# Swapping side chains on a minibinder for a Smittium Rho GTPase

The target is the mitochondrial Rho GTPase of Smittium, possibly just one domain of it: MPPSDPPKIEPSSPIPEITDSIDELDITGYATLVTDDFDITEALEAALNEIFSRYDKDNDGFLNDSELDNFATFTNGQPFTPEEKADISENLDCSETTGHLSLSGFIQMYALQTCAGDEQETWKDLLKHGYNSNLLLSQK

The starting design is a 63-residue minibinder: RSSFRELKSIRERRKYLGEEFGEPFRRAMREALARLARELGQPSAEAVQRVMLRVIEEFERRQ

The two are predicted to dock like this:
């Protein structure tokens, strides 16, 4: 027989909502990504510009559908879903002609995410692209 | 997970209130988020957005 379970604890304490806190990447002490004026920092904008340039193979200031899929696969393990692509095309800056995501729209995507409290997700992507916790590109 | 339309609304309302009320709004938001971080360590995006909306709605009632 396995050992007995330990005694139950905390009979009257409220249990926090599980969706109120996360236990993934700890970004304590990392560089600041947002300003007091609810914008992203210039350092973050520069990093995002550099990252965008890695995927914009045509150097035309836009990510076509394949380039956007490459970005999503690298950061999230799979391409954006049709629903996510619709959200992007409807709400972020995209070409009026092709519908492709612009540099401005790419930065806007991260600005919205980061300024709405999801800095951890932004940091995961920065780290995956070789940036360190001081928002500097790591040596090769 | 919130759509970019919802996140745009939050950001636009924050920027408008920051312009309308200035430092009192910025201070209230900063203090509410700092308190949340002290209580939870690493609050989820949903928890942060809930606190942001509470501050936003309070100041919108003052208009």

Helix 1 of the binder lies along the target's hydrophobic I88, L92, M109 and L112, and reaches toward a target loop carrying F38 and D39. The binder's loop between helices 2 and 3 meets the target stretch from D20 to D26, while helix 3 rests against target A116 through D118.

All structures here are predictions, and every change in binding is computed from them rather than measured. Each candidate is compared with the reference, the best design so far, and swaps always name binder positions.

1. R1L/K8Y/R50L is predicted to bind far worse than the starting design. The leucines give up salt bridges, R1's to target E84 and R50's to target D20, with no steady contact in return. Y8 still leans on target L112 but lacks the lysine's hydrogen bond to the target's N91 backbone. Any of these losses could matter.

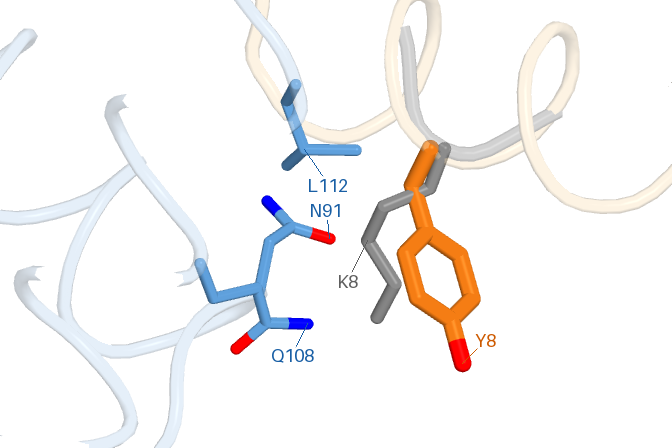
K8Y near target N91, Q108 and L112, with the old side chain in gray, the new one in orange and target residues in blue. These views use one predicted model apiece and draw its polar contacts as dashes; the text counts only contacts that most of the models share.

2. With S3A/R30N/S44I, predicted binding is sharply reduced, and the model cannot place the binder reliably. S3 only grazes target D87 in the reference, and R30 has no steady partner. S44 makes a backbone hydrogen bond to target D20, which a branched isoleucine might distort, though that swap is not tested alone.

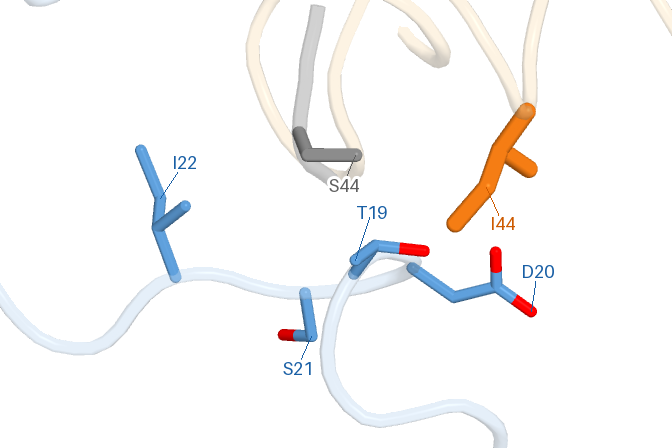
S44I laid onto the reference pose, beside target T19, D20, S21 and I22.

3. L40E is expected to hurt. The leucine at the end of helix 2 rests against target D20, whereas the glutamate finds no lasting contact. Putting one carboxylate beside another probably adds repulsion to the lost packing.

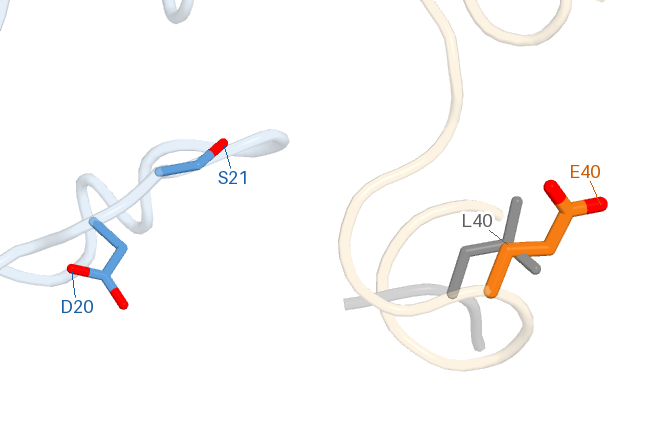
L40E beside target D20 and S21.

4. L7F/R26I/E46R ranks far worse, with no dependable bound structure. In the reference, L7 sits against target L112 and R26 against target F38, while E46 has no regular partner. A bulkier ring at 7 or a shorter side chain at 26 could spoil the fit, but the effects cannot be separated.

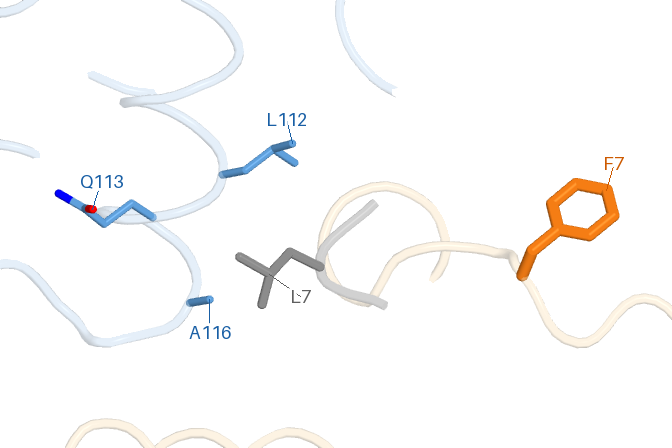
L7F overlaid on the reference pose, near target L112, Q113 and A116.

5. L7D is predicted to bind much worse, and its placement is uncertain. A leucine that covers target L112 becomes a short, charged side chain. Burying a carboxylate against a greasy surface is costly, so position 7 probably needs to stay hydrophobic.

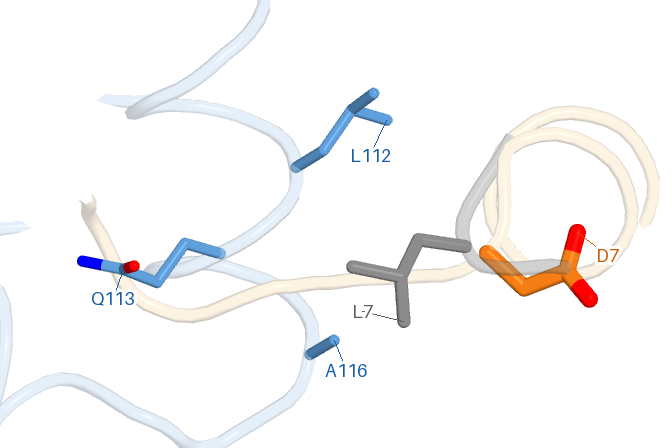
L7D superimposed on the reference pose, near target L112, Q113 and A116.

6. K8R/Q42E/P43G is expected to hurt badly, and no convincing complex emerges. The original K8 hydrogen-bonds to the target's N91 backbone, and Q42 to the backbones of target I22 and L25. P43 only brushes target D20 and S21, but replacing a rigid proline with glycine could loosen the loop.

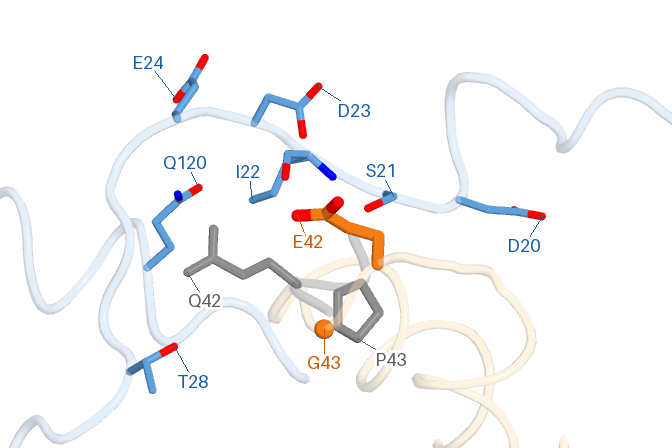
Q42E and P43G laid onto the reference pose, by target D20 through E24, T28 and Q120.

7. Q49R ranks far below the reference. Like the glutamine, the arginine rests on target A116 and hydrogen-bonds to its backbone, so the contacts do not explain the drop.

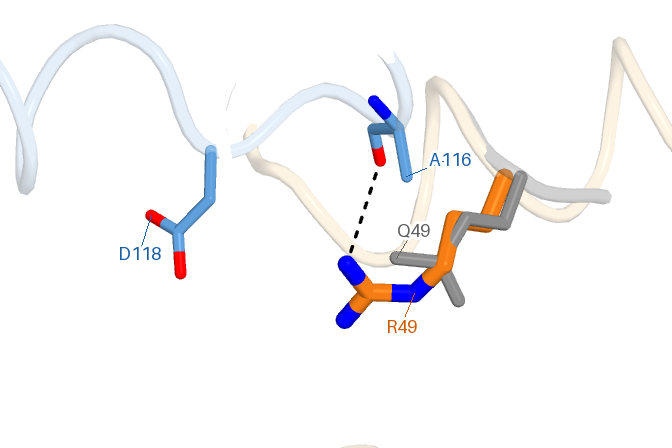
Q49R next to target A116 and D118.

8. Q42E, now alone, greatly reduces predicted binding. The hydrogen bonds to target I22 and L25 disappear, as does the packing against target D26. Glutamate has nearly the shape of glutamine, but its side chain cannot donate a hydrogen bond and brings negative charge to an acidic loop. This swap may be enough to account for candidate 6.

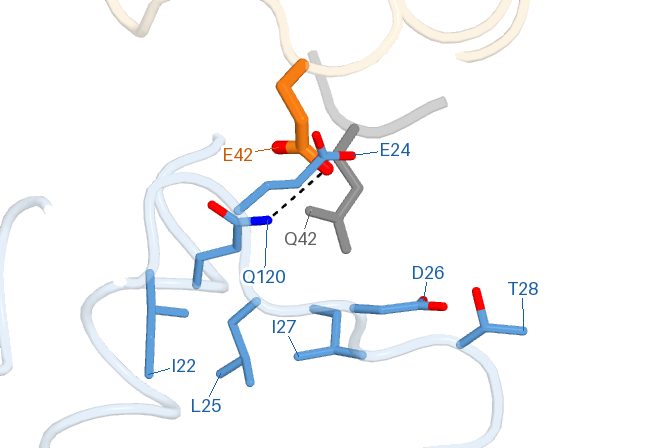
Q42E among target I22, E24 through T28, and Q120.

9. Q49L is also predicted to bind far worse, leaving the binder without a reliable position. Leucine cannot reproduce the glutamine's hydrogen bond to the target's A116 backbone. Since arginine keeps that bond and still fares badly, glutamine's size and neutral polarity may matter together.

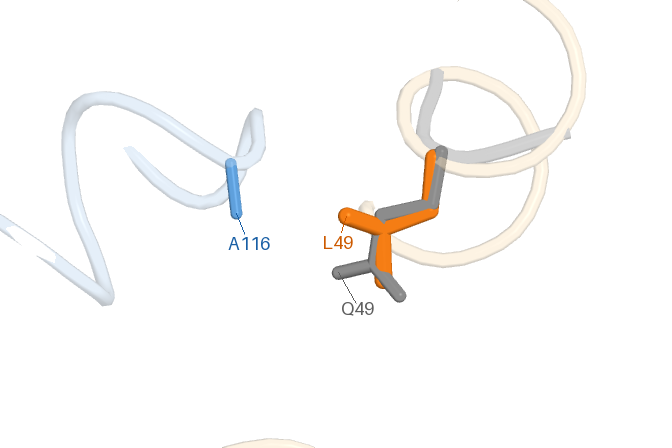
Q49L overlaid on the reference pose, beside target A116.

10. G18L improves predicted binding and becomes the new reference. The glycine has no steady contact, while the leucine reaches target D37. Binder R14 also gains a hydrogen bond to the target's F38 backbone, although binder F4 loses touch with target N91 and binder F25 with target F38. The added packing probably helps, as may leucine's greater preference for a helix.

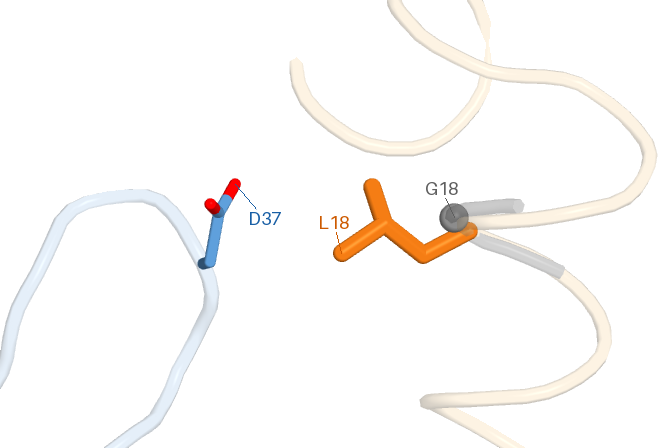
G18L beside target D37.

11. K8Y by itself ranks worse than the G18L reference. The tyrosine keeps contact with target L112 but neither packs against target N91 nor bonds to its backbone. Farther away, binder L40, Q42 and S44 lose contacts with target D20 and I22, suggesting that the whole binder shifts.

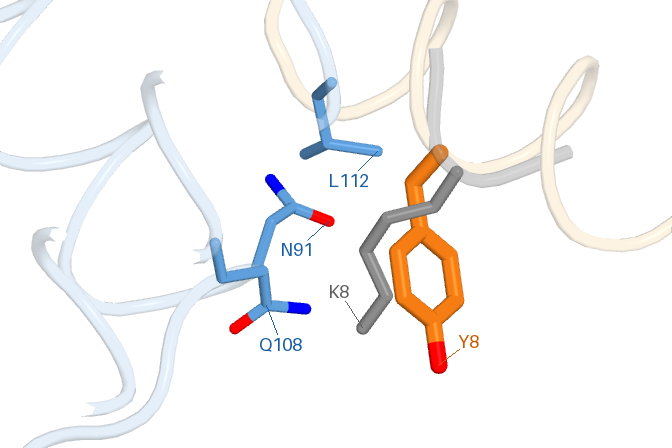
K8Y near target N91, Q108 and L112.

12. M52Q leaves predicted binding about unchanged, so the reference stays. The glutamine still rests on target A116 and adds a hydrogen bond to the target's C115 backbone. Meanwhile, binder Q49 loses its bond to target A116, and binder L40 and A47 come away from target D20. The gain and losses may roughly cancel.

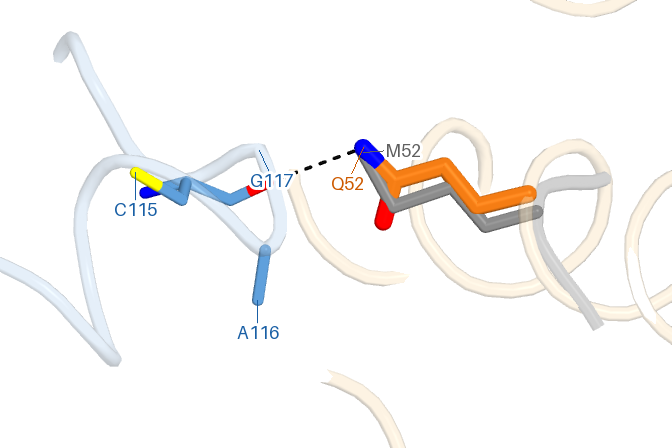
M52Q beside target C115, A116 and G117.

13. S3I/F4Q/K15E is expected to hurt severely, and the model settles on no trustworthy complex. S3 has little contact to lose, but F4 nestles among target I88, L92, M109 and L112, a poor setting for a polar glutamine. K15E also turns a salt bridge with target D39 into a likely repulsion. Either change could be damaging.

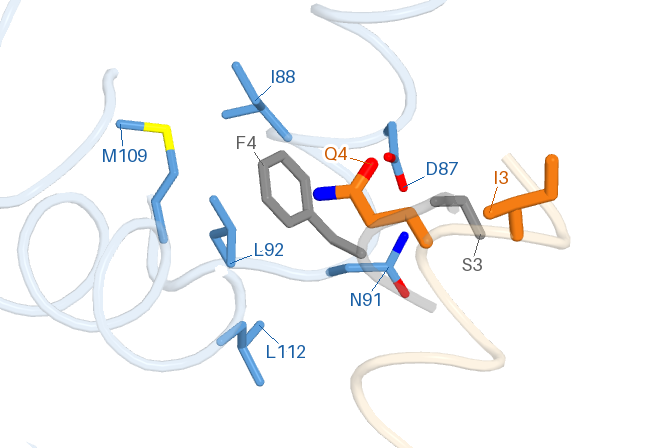
F4Q and S3I laid onto the reference pose, near target D87, I88, N91, L92, M109 and L112.

14. F4L/K8S/P43N ranks much worse. L4 touches target D87, I88, N91 and L92, but lacks the phenylalanine's reach to M109 and L112 and its backbone bond to D87. S8 loses target N91 and only skims L112. N43 has no steady partner, and binder Q42 and S44 lose their backbone bonds to target I22 and D20. Both ends of the interface appear to loosen.

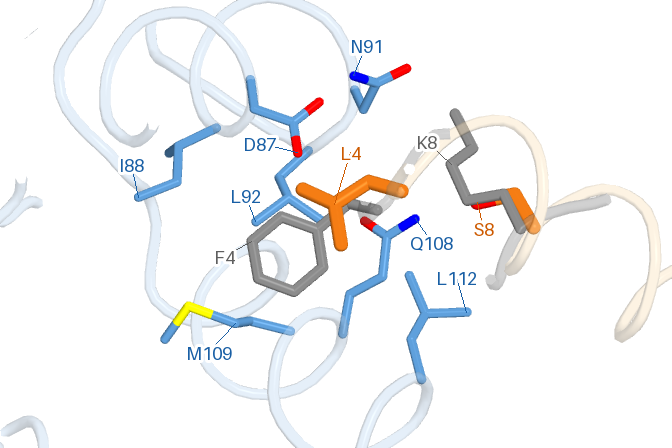
F4L and K8S near target D87, I88, N91, L92, Q108, M109 and L112.

15. R11Y/R14M/M52Q is predicted to bind better and takes over as the reference. Y11 extends the arginine's contact with target L112 to C115. M14 stays against target F38 without the arginine's backbone hydrogen bond, and Q52 again bonds to the target's C115 backbone. Binder L7 and I10 now reach target A116, though some contacts go, including binder F4's with target L112. Less charged side chains plausibly suit this hydrophobic patch. M52Q was neutral alone, which points toward the helix 1 swaps without singling out either.

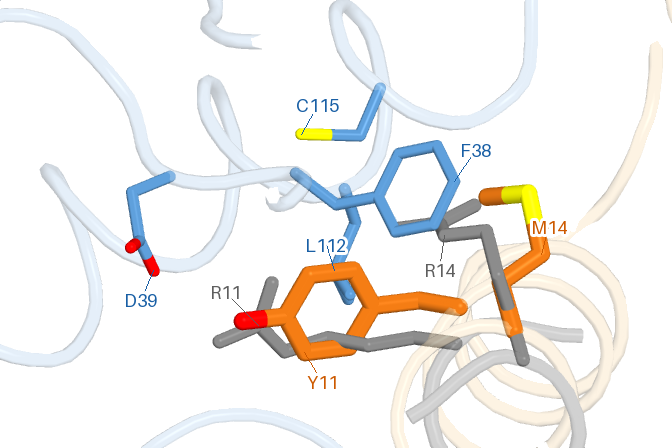
R11Y and R14M near target F38, D39, L112 and C115.

16. For S44N/Q49L/Q52W, predicted binding is greatly reduced. N44 keeps the backbone bond to target D20 and touches I22, but drops the bond to target T19. L49 and W52 lie against target A116, with the tryptophan also reaching F38 and C115, yet neither keeps its glutamine's hydrogen bond to the target backbone. Binder L7 and I10 also leave target A116. Q49L is a suspect, having fared badly alone.

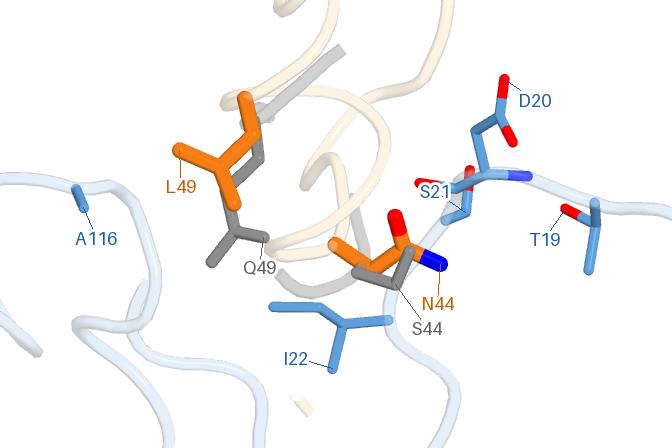
S44N and Q49L near target T19 through I22, and A116.

17. S3R ranks worse. Where the serine only grazes target D87, the arginine makes a backbone hydrogen bond to it, bonds to target Q113 and forms a salt bridge with target D118. However, binder R5 loses its backbone bond to target D87, and binder L7 and I10 lift off target A116. The new, probably exposed polar contacts seem not to repay the lost packing.

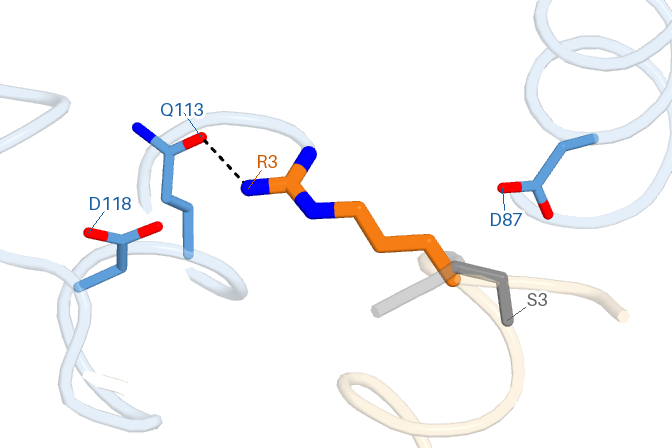
S3R near target D87, Q113 and D118.

The best design is candidate 15, which carries R11Y/R14M/G18L/M52Q. It is predicted to bind far better than the start, and its interface is modelled with confidence.

Its sequence is: RSSFRELKSIYERMKYLLEEFGEPFRRAMREALARLARELGQPSAEAVQRVQLRVIEEFERRQ

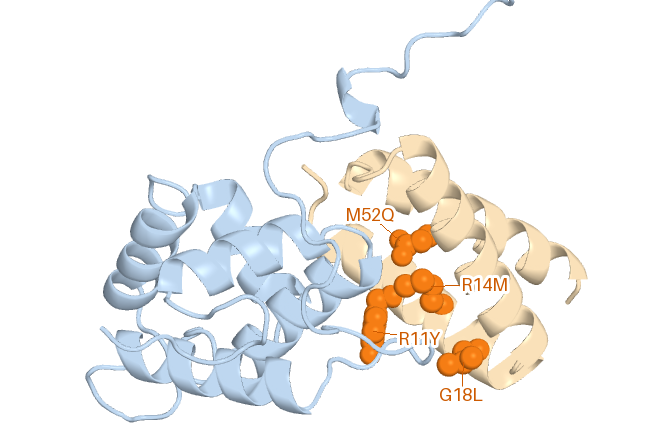
The final complex, with the target in pale blue, the binder in pale orange and side chains that differ from the start as orange spheres.

Along helix 1, the predictions favor a largely hydrophobic face. That means F4 against target I88, L92 and M109, L7 and Y11 over target L112, and M14 and L18 around target F38. The evidence is most direct for positions 7 and 18, which were swapped alone. Lysine suits position 8, where it bonds to the target's N91 backbone, and binder K15 and R50 pair with target D39 and D20.

At the other end, the predictions favor L40 against target D20 and neutral glutamines at 42 and 49, which bond to the target's acidic loop and A116 backbone, respectively. Position 52 accepts methionine or glutamine. They argue against acids at 7, 40 and 42, tyrosine at 8, arginine or leucine at 49, and arginine at 3, whose extra polar contacts come at the expense of packing on target A116.